# A minibinder against anthranilate synthase component II

Target, anthranilate synthase component II from Bacteroidota: MLSPGPGVPSEAGILQEIVRKYGAEKDIFGVCLGHQGIGEVYGASLINLDQVYHGLSVKTRICLSDYIFDGLPQEFMCGRYHSWAVDPNSNLDQIEVTAADEKGNIMALRHKKYKVRGVQFHPESVLTENGKVIMKNWLNG

Starting binder, 90 residues: DNLSSEDLIFAFFFELLELAFEPVENPEDYSEIVKRLTELAEEGAERIKKNGSHSVTVHVRADGDKIVVVVIVKDDGDDDDKPKILIIVV

Predicted complex (target, then binder):
């Protein structure tokens, strides 16, 4: 029998259970840690960044078309509050990067087949240009 | 003109995101945020239900040192509709 999960409850994570159970059937959107958890469920790893983002506005570029970005400019500023991110050099066989910062840190991703996606930045932050548009696009798509 | 149920759901999403990501100074404030998230979820779900064609279910769970909020949105008029799930982890 393969391991049923990690040795501590916090590592098994309710997020991962929901994504595994429902990802093929439901439209799922994850924000920040939720985005990271989606990446992990589908085979990616997390990497600790050399900079802590603590309420910083940083430029993000859309690198692959996604309807959640409809009506947005190619580049927009995003509010960031994290020190970990999905590692772009890890296993991305099942997911694709839809936005990244100028350093190549992943800022948005989606599953190649399922309607499962997420953003690393905070759409609710005043530092995020057009965050309301992104969430509205997702709700209506 | 009255707000559509979609507008109410969007406003509710933003309220949840703003509350979920408020800075926390003390560990005991985590239980207060769970309480406030639960109260907001109950009020928002009721408001959305009263205004028509959608229903919203929210689960707030402590998971170790994290809080997981799962928001499920359904269109009550169409069982074939694919529910949307917003996942917030704090």
């Amino acid at each position: 029998m393969l391991s049923p999960g990690p040795g501590v409850p916090s590592e098994a994570g309710i997020l991962q259970e929901i994504v595994r159970k429902y990802g093929a059937e439901k439209d799922i959107f994850g924000v920040c840690l939720g985005h990271q958890g989606i990446g992990e469920v589908y085979g990616a790893s997390l990497i600790n960044l050399d900079q802590v983002y603590h309420g910083l506005s940083v430029k993000t570029r859309i690198c692959l078309s996604d309807y959640i970005f409809d009506g947005l400019p190619q580049e927009f500023m995003c509010g960031r509050y994290h020190s970990w991110a999905v590692d772009p050099n890890s296993n991305l066989d099942q997911i694709e990067v839809t936005a990244a910062d100028e350093k190549g840190n992943i800022m948005a991703l989606r599953h190649k087949k399922y309607k499962v996606r997420g953003v690393q930045f905070h759409p609710e932050s005043v530092l995020t240009e057009n965050g309301k548009v992104i969430m509205k696009n997702w709700l209506n798509g | 003109d009255n707000l559509s149920s979609e507008d109410l759901i969007f406003a509710f999403f933003f309220e949840l995101l703003e509350l979920a990501f408020e800075p926390v100074e003390n560990p005991e404030d985590y239980s207060e945020i769970v309480k406030r998230l639960t109260e907001l979820a109950e009020e928002g779900a009721e408001r959305i239900k009263k205004n028509g064609s959608h229903s919203v279910t929210v689960h707030v769970r402590a998971d170790g040192d994290k809080i997981v909020v799962v928001v499920i949105v359904k269109d009550d008029g169409d069982d074939d509709d694919k529910p949307k799930i917003l996942i917030i982890v704090v």

The binder met the target in two main ways. Its third strand paired with the target strand running from D27 to V31, while its first helix lay against the target's P123–E124 loop and the helix bearing K132, M135, W138 and L139. Its other strands reached target I14 and I18.

No binding measurements enter this account; every structure and effect is a prediction. Each trial was built on the best design so far, the baseline, and compared with it.

## The strands and the helix beside them

In trial 1, the F14W+D63T+V89S variant was predicted to bind about as well as the baseline, which stayed. W14 covered the same target patch as the phenylalanine, including P123, E124 and M135. T63 gave up the aspartate's hydrogen bond to the backbone of target I14, while S89 lost target L15 but made a backbone hydrogen bond with L33. Gains and losses may have cancelled.

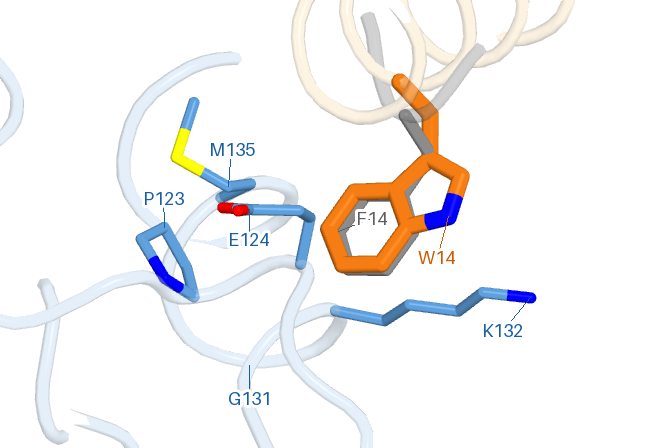
F14W beside target P123, E124 and M135, with the old side chain gray, the new one orange and target residues blue. Each close-up shows one of several predicted models, with close polar atoms joined by dashes; the text goes by what most predictions agree on, which may be fewer bonds.

Trial 2 brought V68I+K84R+L86D+V89F, and the target was expected to be held far more weakly. No reliable pose emerged. Binder L86 had rested against target F29 and W138, so a charged aspartate in that hydrophobic spot is a plausible culprit, though the other changes may have contributed.

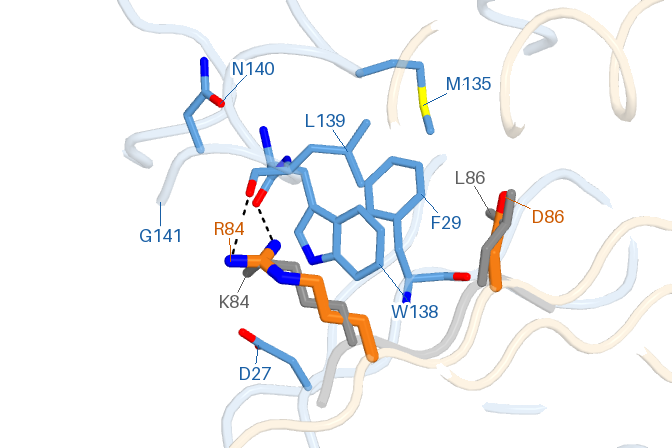
K84R and L86D near target D27, F29 and W138.

For D63G, in trial 3, the bottom line was poorer predicted binding. Glycine lost both the hydrogen bond and the packing with target I14, and it also tends to destabilize strands. T63 had lost that bond without a net penalty, but it kept a side chain and came with other changes.

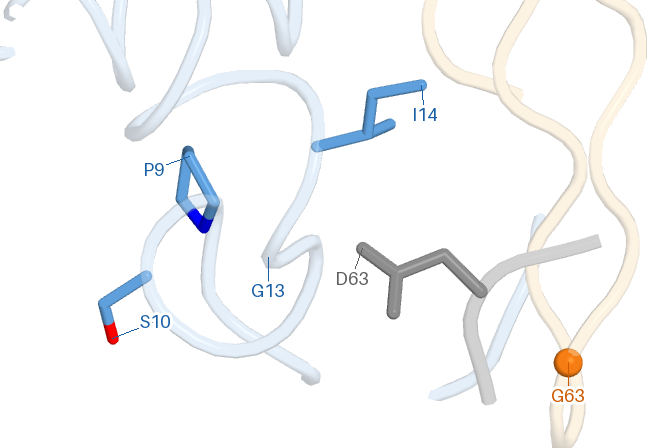
D63G near target G13 and I14.

Trial 4 altered the binder by E18K+F21N+V68Y+K84R, which loosened its modelled grip. K18 only grazed target E124, and the small, polar N21 lost the phenylalanine's packing against V31 and H122. Y68 reached target L15, but binder D63 let go of I14. R84 kept the salt bridge to target D27, so the damage may have lain elsewhere.

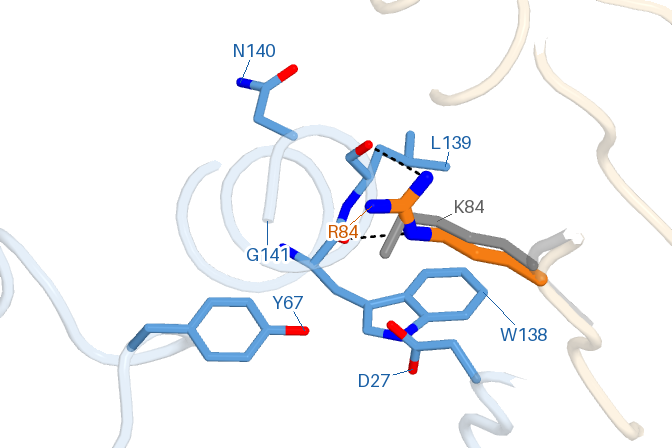
K84R beside target D27, W138 and L139.

Frankly, I85M+L86I+I87A in trial 5 looked like a step backward in predicted binding. M85 reached further, to target I18 and Y22, but I86 lost W138 and scarcely met F29. A87 lost the isoleucine's hold on target L15 and I28 and its backbone pairing with F29 and V31. The pose shifted, suggesting that the middle of this strand helped set the binder's position.

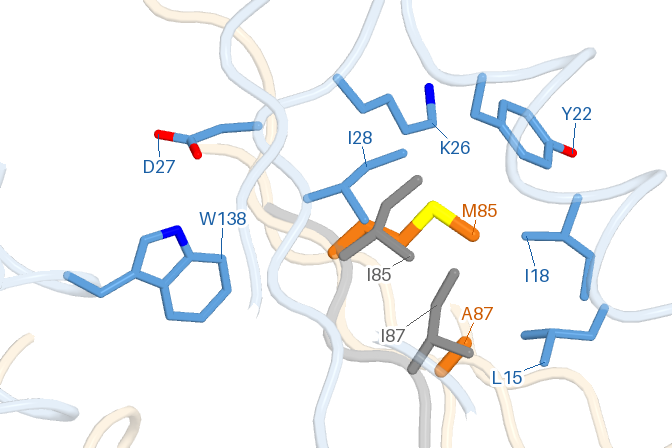
I85M and I87A among target L15, I18, Y22 and I28.

The E18G+K66R+P83K+I85Y variant of trial 6 was computed to bind less tightly than the baseline. Y85 kept the strand pairing and added target Y22, and R66 hydrogen-bonded to the backbone of target V8. However, K83 lost the proline's backbone bond to target D27, and G18, a poor helix former, all but left E124. Those losses may have outweighed the additions.

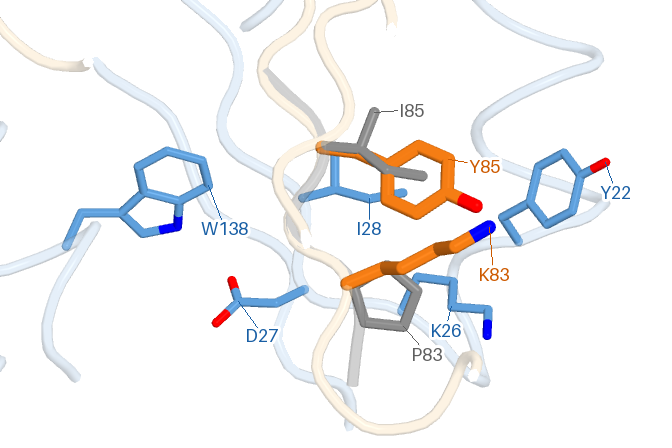
I85Y and P83K beside target Y22, K26 and D27.

With F10N+F13Y+L17F+K84F, in trial 7, the predicted hold on the target became far weaker. The variant found no dependable placement. Binder F10 and F13 had covered the target helix around M135 and W138, and both became more polar. Phenylalanine at 84 could not reproduce the lysine's salt bridge to target D27 or its hydrogen bonds to the W138 and G141 backbone.

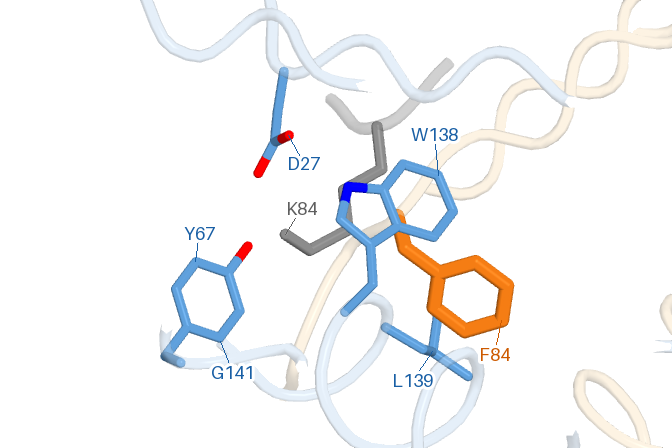
K84F, laid onto the earlier design's pose, near target D27, W138 and G141.

The verdict on trial 8, D63S+K84M+L86D+V89S, was much poorer predicted binding. Again no pose could be trusted. Methionine removed the positive charge facing target D27, while aspartate put a negative one where leucine had met F29 and W138. Either could have undermined the third strand.

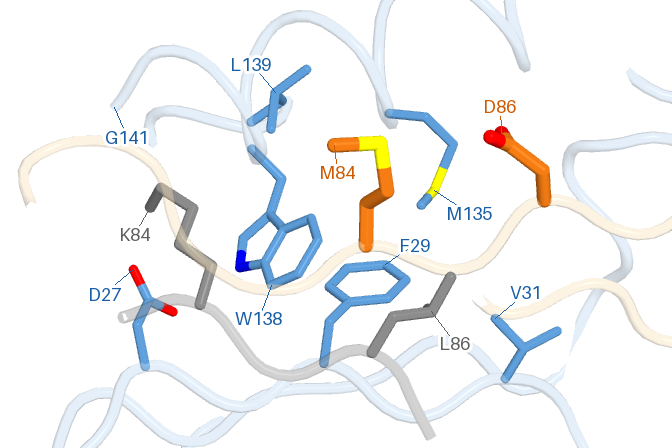
K84M and L86D, laid onto the earlier design's pose, near target D27, F29 and W138.

Trial 9 introduced E6P+G64F+I85T+L86I, and the computed grip loosened drastically. The complex was too uncertain to read new contacts. Threonine offered less hydrophobic surface than the isoleucine that had met target K26 and I28, and L86I had already accompanied lost packing in trial 5. Proline may also have disturbed the start of the binder's helix.

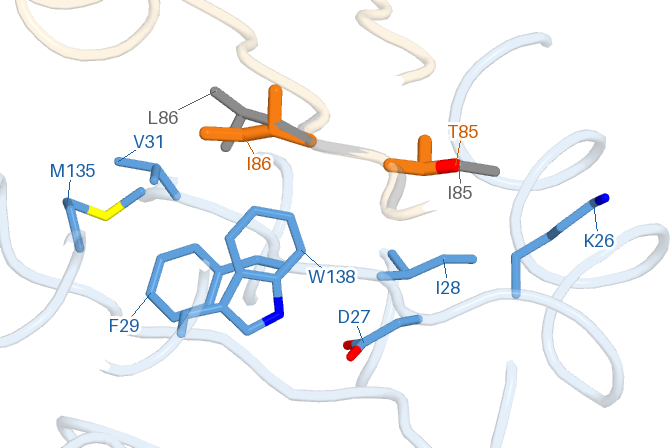
I85T and L86I near target K26, I28, F29 and W138.

## The helix face and the ends of the third strand

In trial 10, E6K+L17M+E18R+P83A looked like a real improvement in predicted binding and became the baseline. K6 lay against target L139 and hydrogen-bonded to N140, where glutamate had hardly reached. M17 added target P123 to the leucine's contacts. R18 replaced a like charge beside target E124 and bonded to its backbone. A83 lost the bond to target D27, although binder D80 picked up K26. The new helix contacts probably helped, but no single change can take the credit.

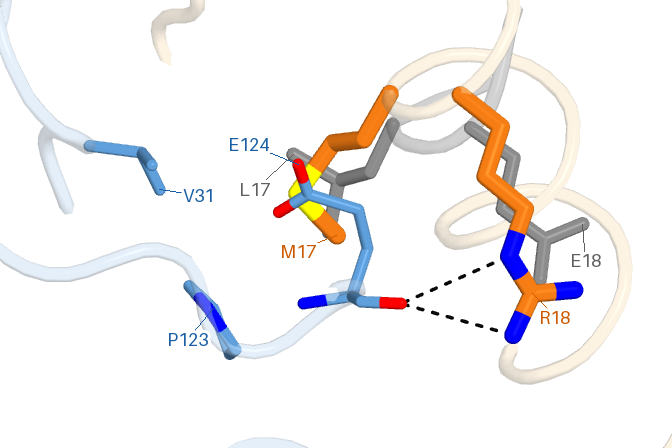
L17M and E18R beside target V31, P123 and E124.

The V89A variant, trial 11, was predicted to bind more tightly and was carried forward. Alanine gave up the valine's contact with target L15, kept L33, and gained a backbone hydrogen bond to it. Serine had made the same bond in trial 1, so a small side chain seemed to let the strand end close against the target.

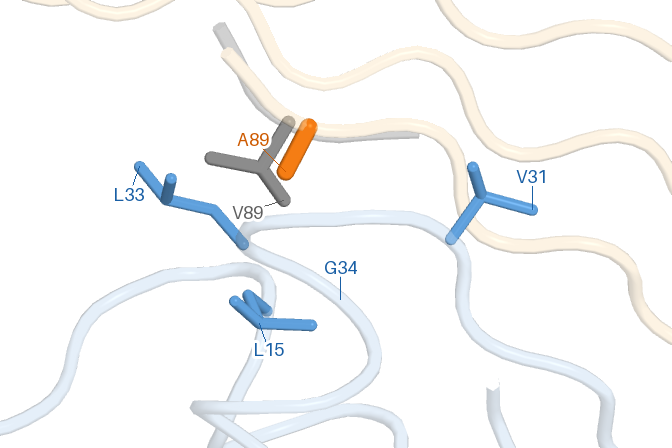
V89A beside target L15, V31 and L33.

Had trial 12's I9F+K84L+I87N been adopted, the target would have been held far more weakly, by prediction. No credible binding mode remained. Leucine removed the charge at binder position 84, asparagine put a polar group where isoleucine had met target L15 and I28, and F9 added bulk by target L139. Their effects could not be separated.

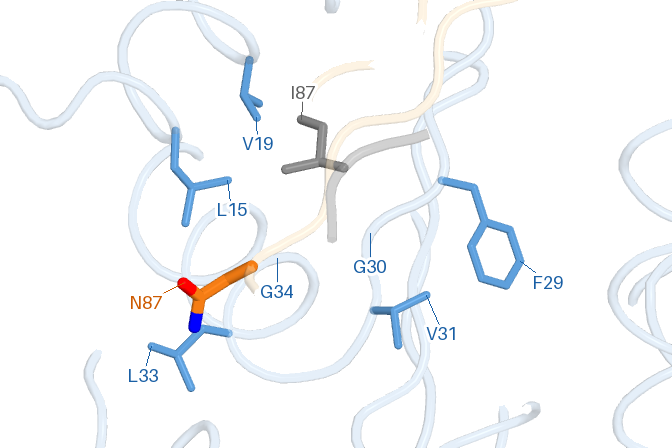
I87N, laid onto the earlier design's pose, near target L15, F29 and V31.

Trial 13, F14M+M17Q+K84R, came down to poorer predicted binding. M14 lost the phenylalanine's contacts with target P123 and K132, and Q17 lost V31 and P123. R84 kept the salt bridge to target D27 but not the bond to G141. Since tryptophan had preserved the contacts at 14, that patch appeared to suit a broad aromatic ring.

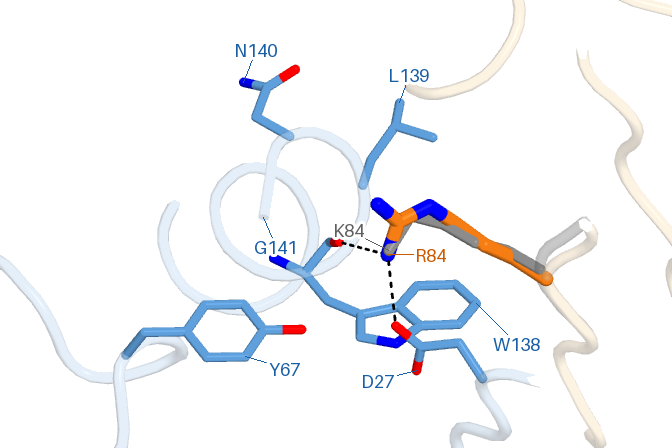
K84R beside target D27, W138 and G141.

## Around the rim and the shared core

Trial 14 changed the binder by G64R, leaving its predicted grip about as it was, and the baseline stood. Neither glycine nor arginine made a lasting target contact from this loop.

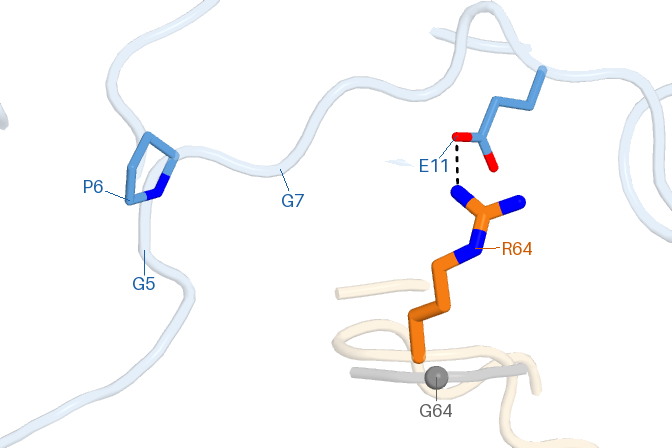
G64R near target P6, G7 and E11.

F21R, in trial 15, looked like a wash for predicted binding and was not kept. Arginine traded the ring's packing against target V31 and C32 for a hydrogen bond to Y81 and a salt bridge to E124, while staying against H122. The polar gains apparently just repaid the hydrophobic loss.

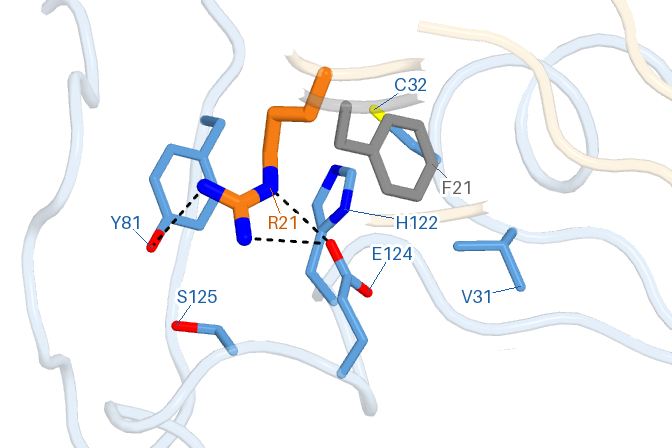
F21R beside target Y81, H122 and E124.

The R61S+L86E+I87A variant of trial 16 was expected to bind far less tightly. It yielded no convincing pose. Binder R61 had only brushed target I14, so suspicion fell on the third strand, where glutamate brought charge toward target F29 and W138 and alanine removed bulk from L15 and I28.

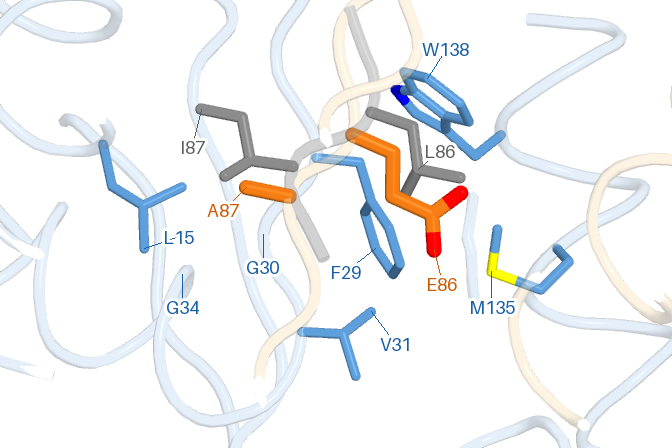
I87A and L86E near target L15, F29 and W138.

With F10L+E15D+F21R, in trial 17, the target was predicted to be held more tightly, and this became the baseline. L10 kept target M135 and K136 and exchanged K132 for L139. R21 again engaged target Y81 and E124, and binder K6 regained its bond to N140. Position 15 made no stable contact before or after. Because F21R alone had been neutral, the gain presumably needed one or both of its companions.

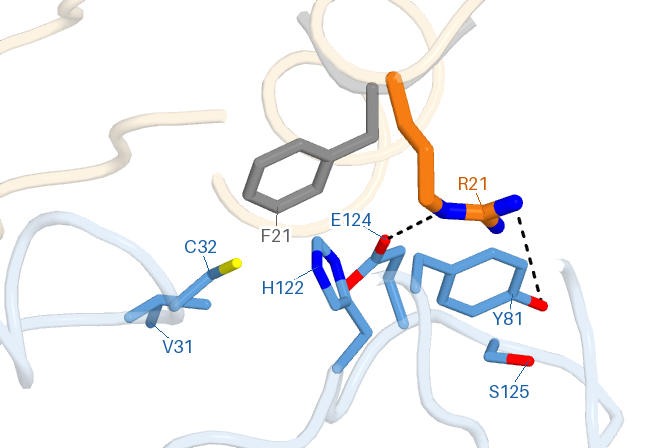
F21R among target Y81, H122 and E124.

For V73I, in trial 18, the upshot was essentially unchanged predicted binding, so the baseline remained. Valine had skimmed target L139, whereas the longer isoleucine settled against W138. The added contact brought no evident benefit.

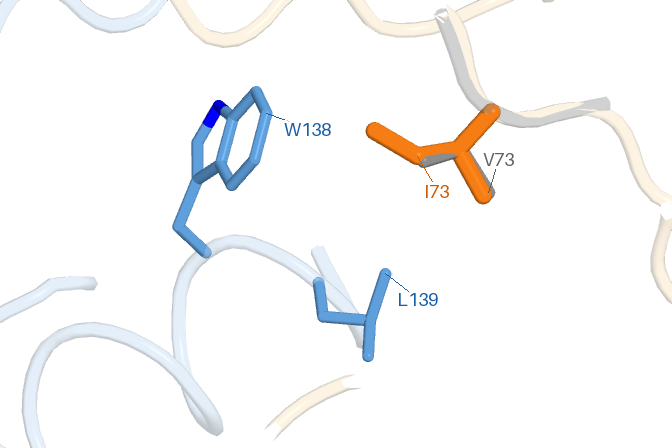
V73I beside target W138 and L139.

## The whole interface

The best design came from trial 17 and carried E6K+F10L+E15D+L17M+E18R+F21R+P83A+V89A. It was predicted to bind far better than the start, with a confidently modelled interface.

Final binder: DNLSSKDLILAFFFDLMRLAREPVENPEDYSEIVKRLTELAEEGAERIKKNGSHSVTVHVRADGDKIVVVVIVKDDGDDDDKAKILIIAV

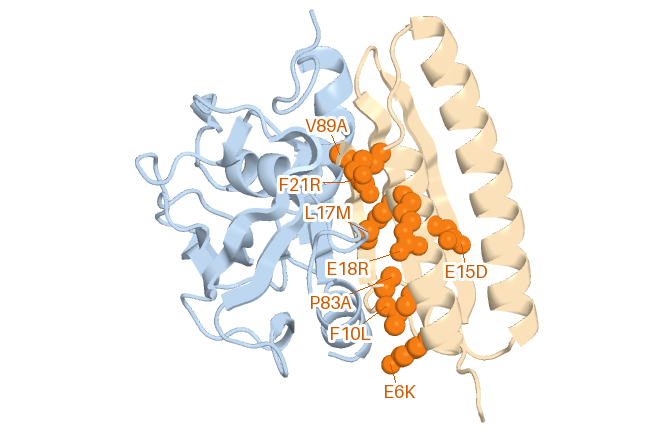
The final complex, with the target pale blue, the binder pale orange and side chains that differ from the start as orange spheres.

The predictions favored a binder strand paired along target D27 to L33. That meant lysine at binder position 84, bridging target D27 and reaching the backbone of W138 and G141, followed by hydrophobic I85, L86 and I87 against the target's Y22, I28, F29 and W138. Position 89 did best with a small alanine, which allowed backbone pairing with target L33.

On the binder's helix, they favored hydrophobic residues at 9, 10, 13 and 17 and an aromatic ring at 14, covering target P123, M135, W138 and L139. Around that core, the best design placed lysine at 6 by target N140 and arginines at 18 and 21 by target E124, although arginine at 21 gave no gain alone.

The predictions argued against glycine at binder position 63 and, from combined changes only, against acids at 86, small or polar residues at 87, and loss of the positive charge at 84. Even arginine at 84 appeared only in designs predicted to bind more weakly.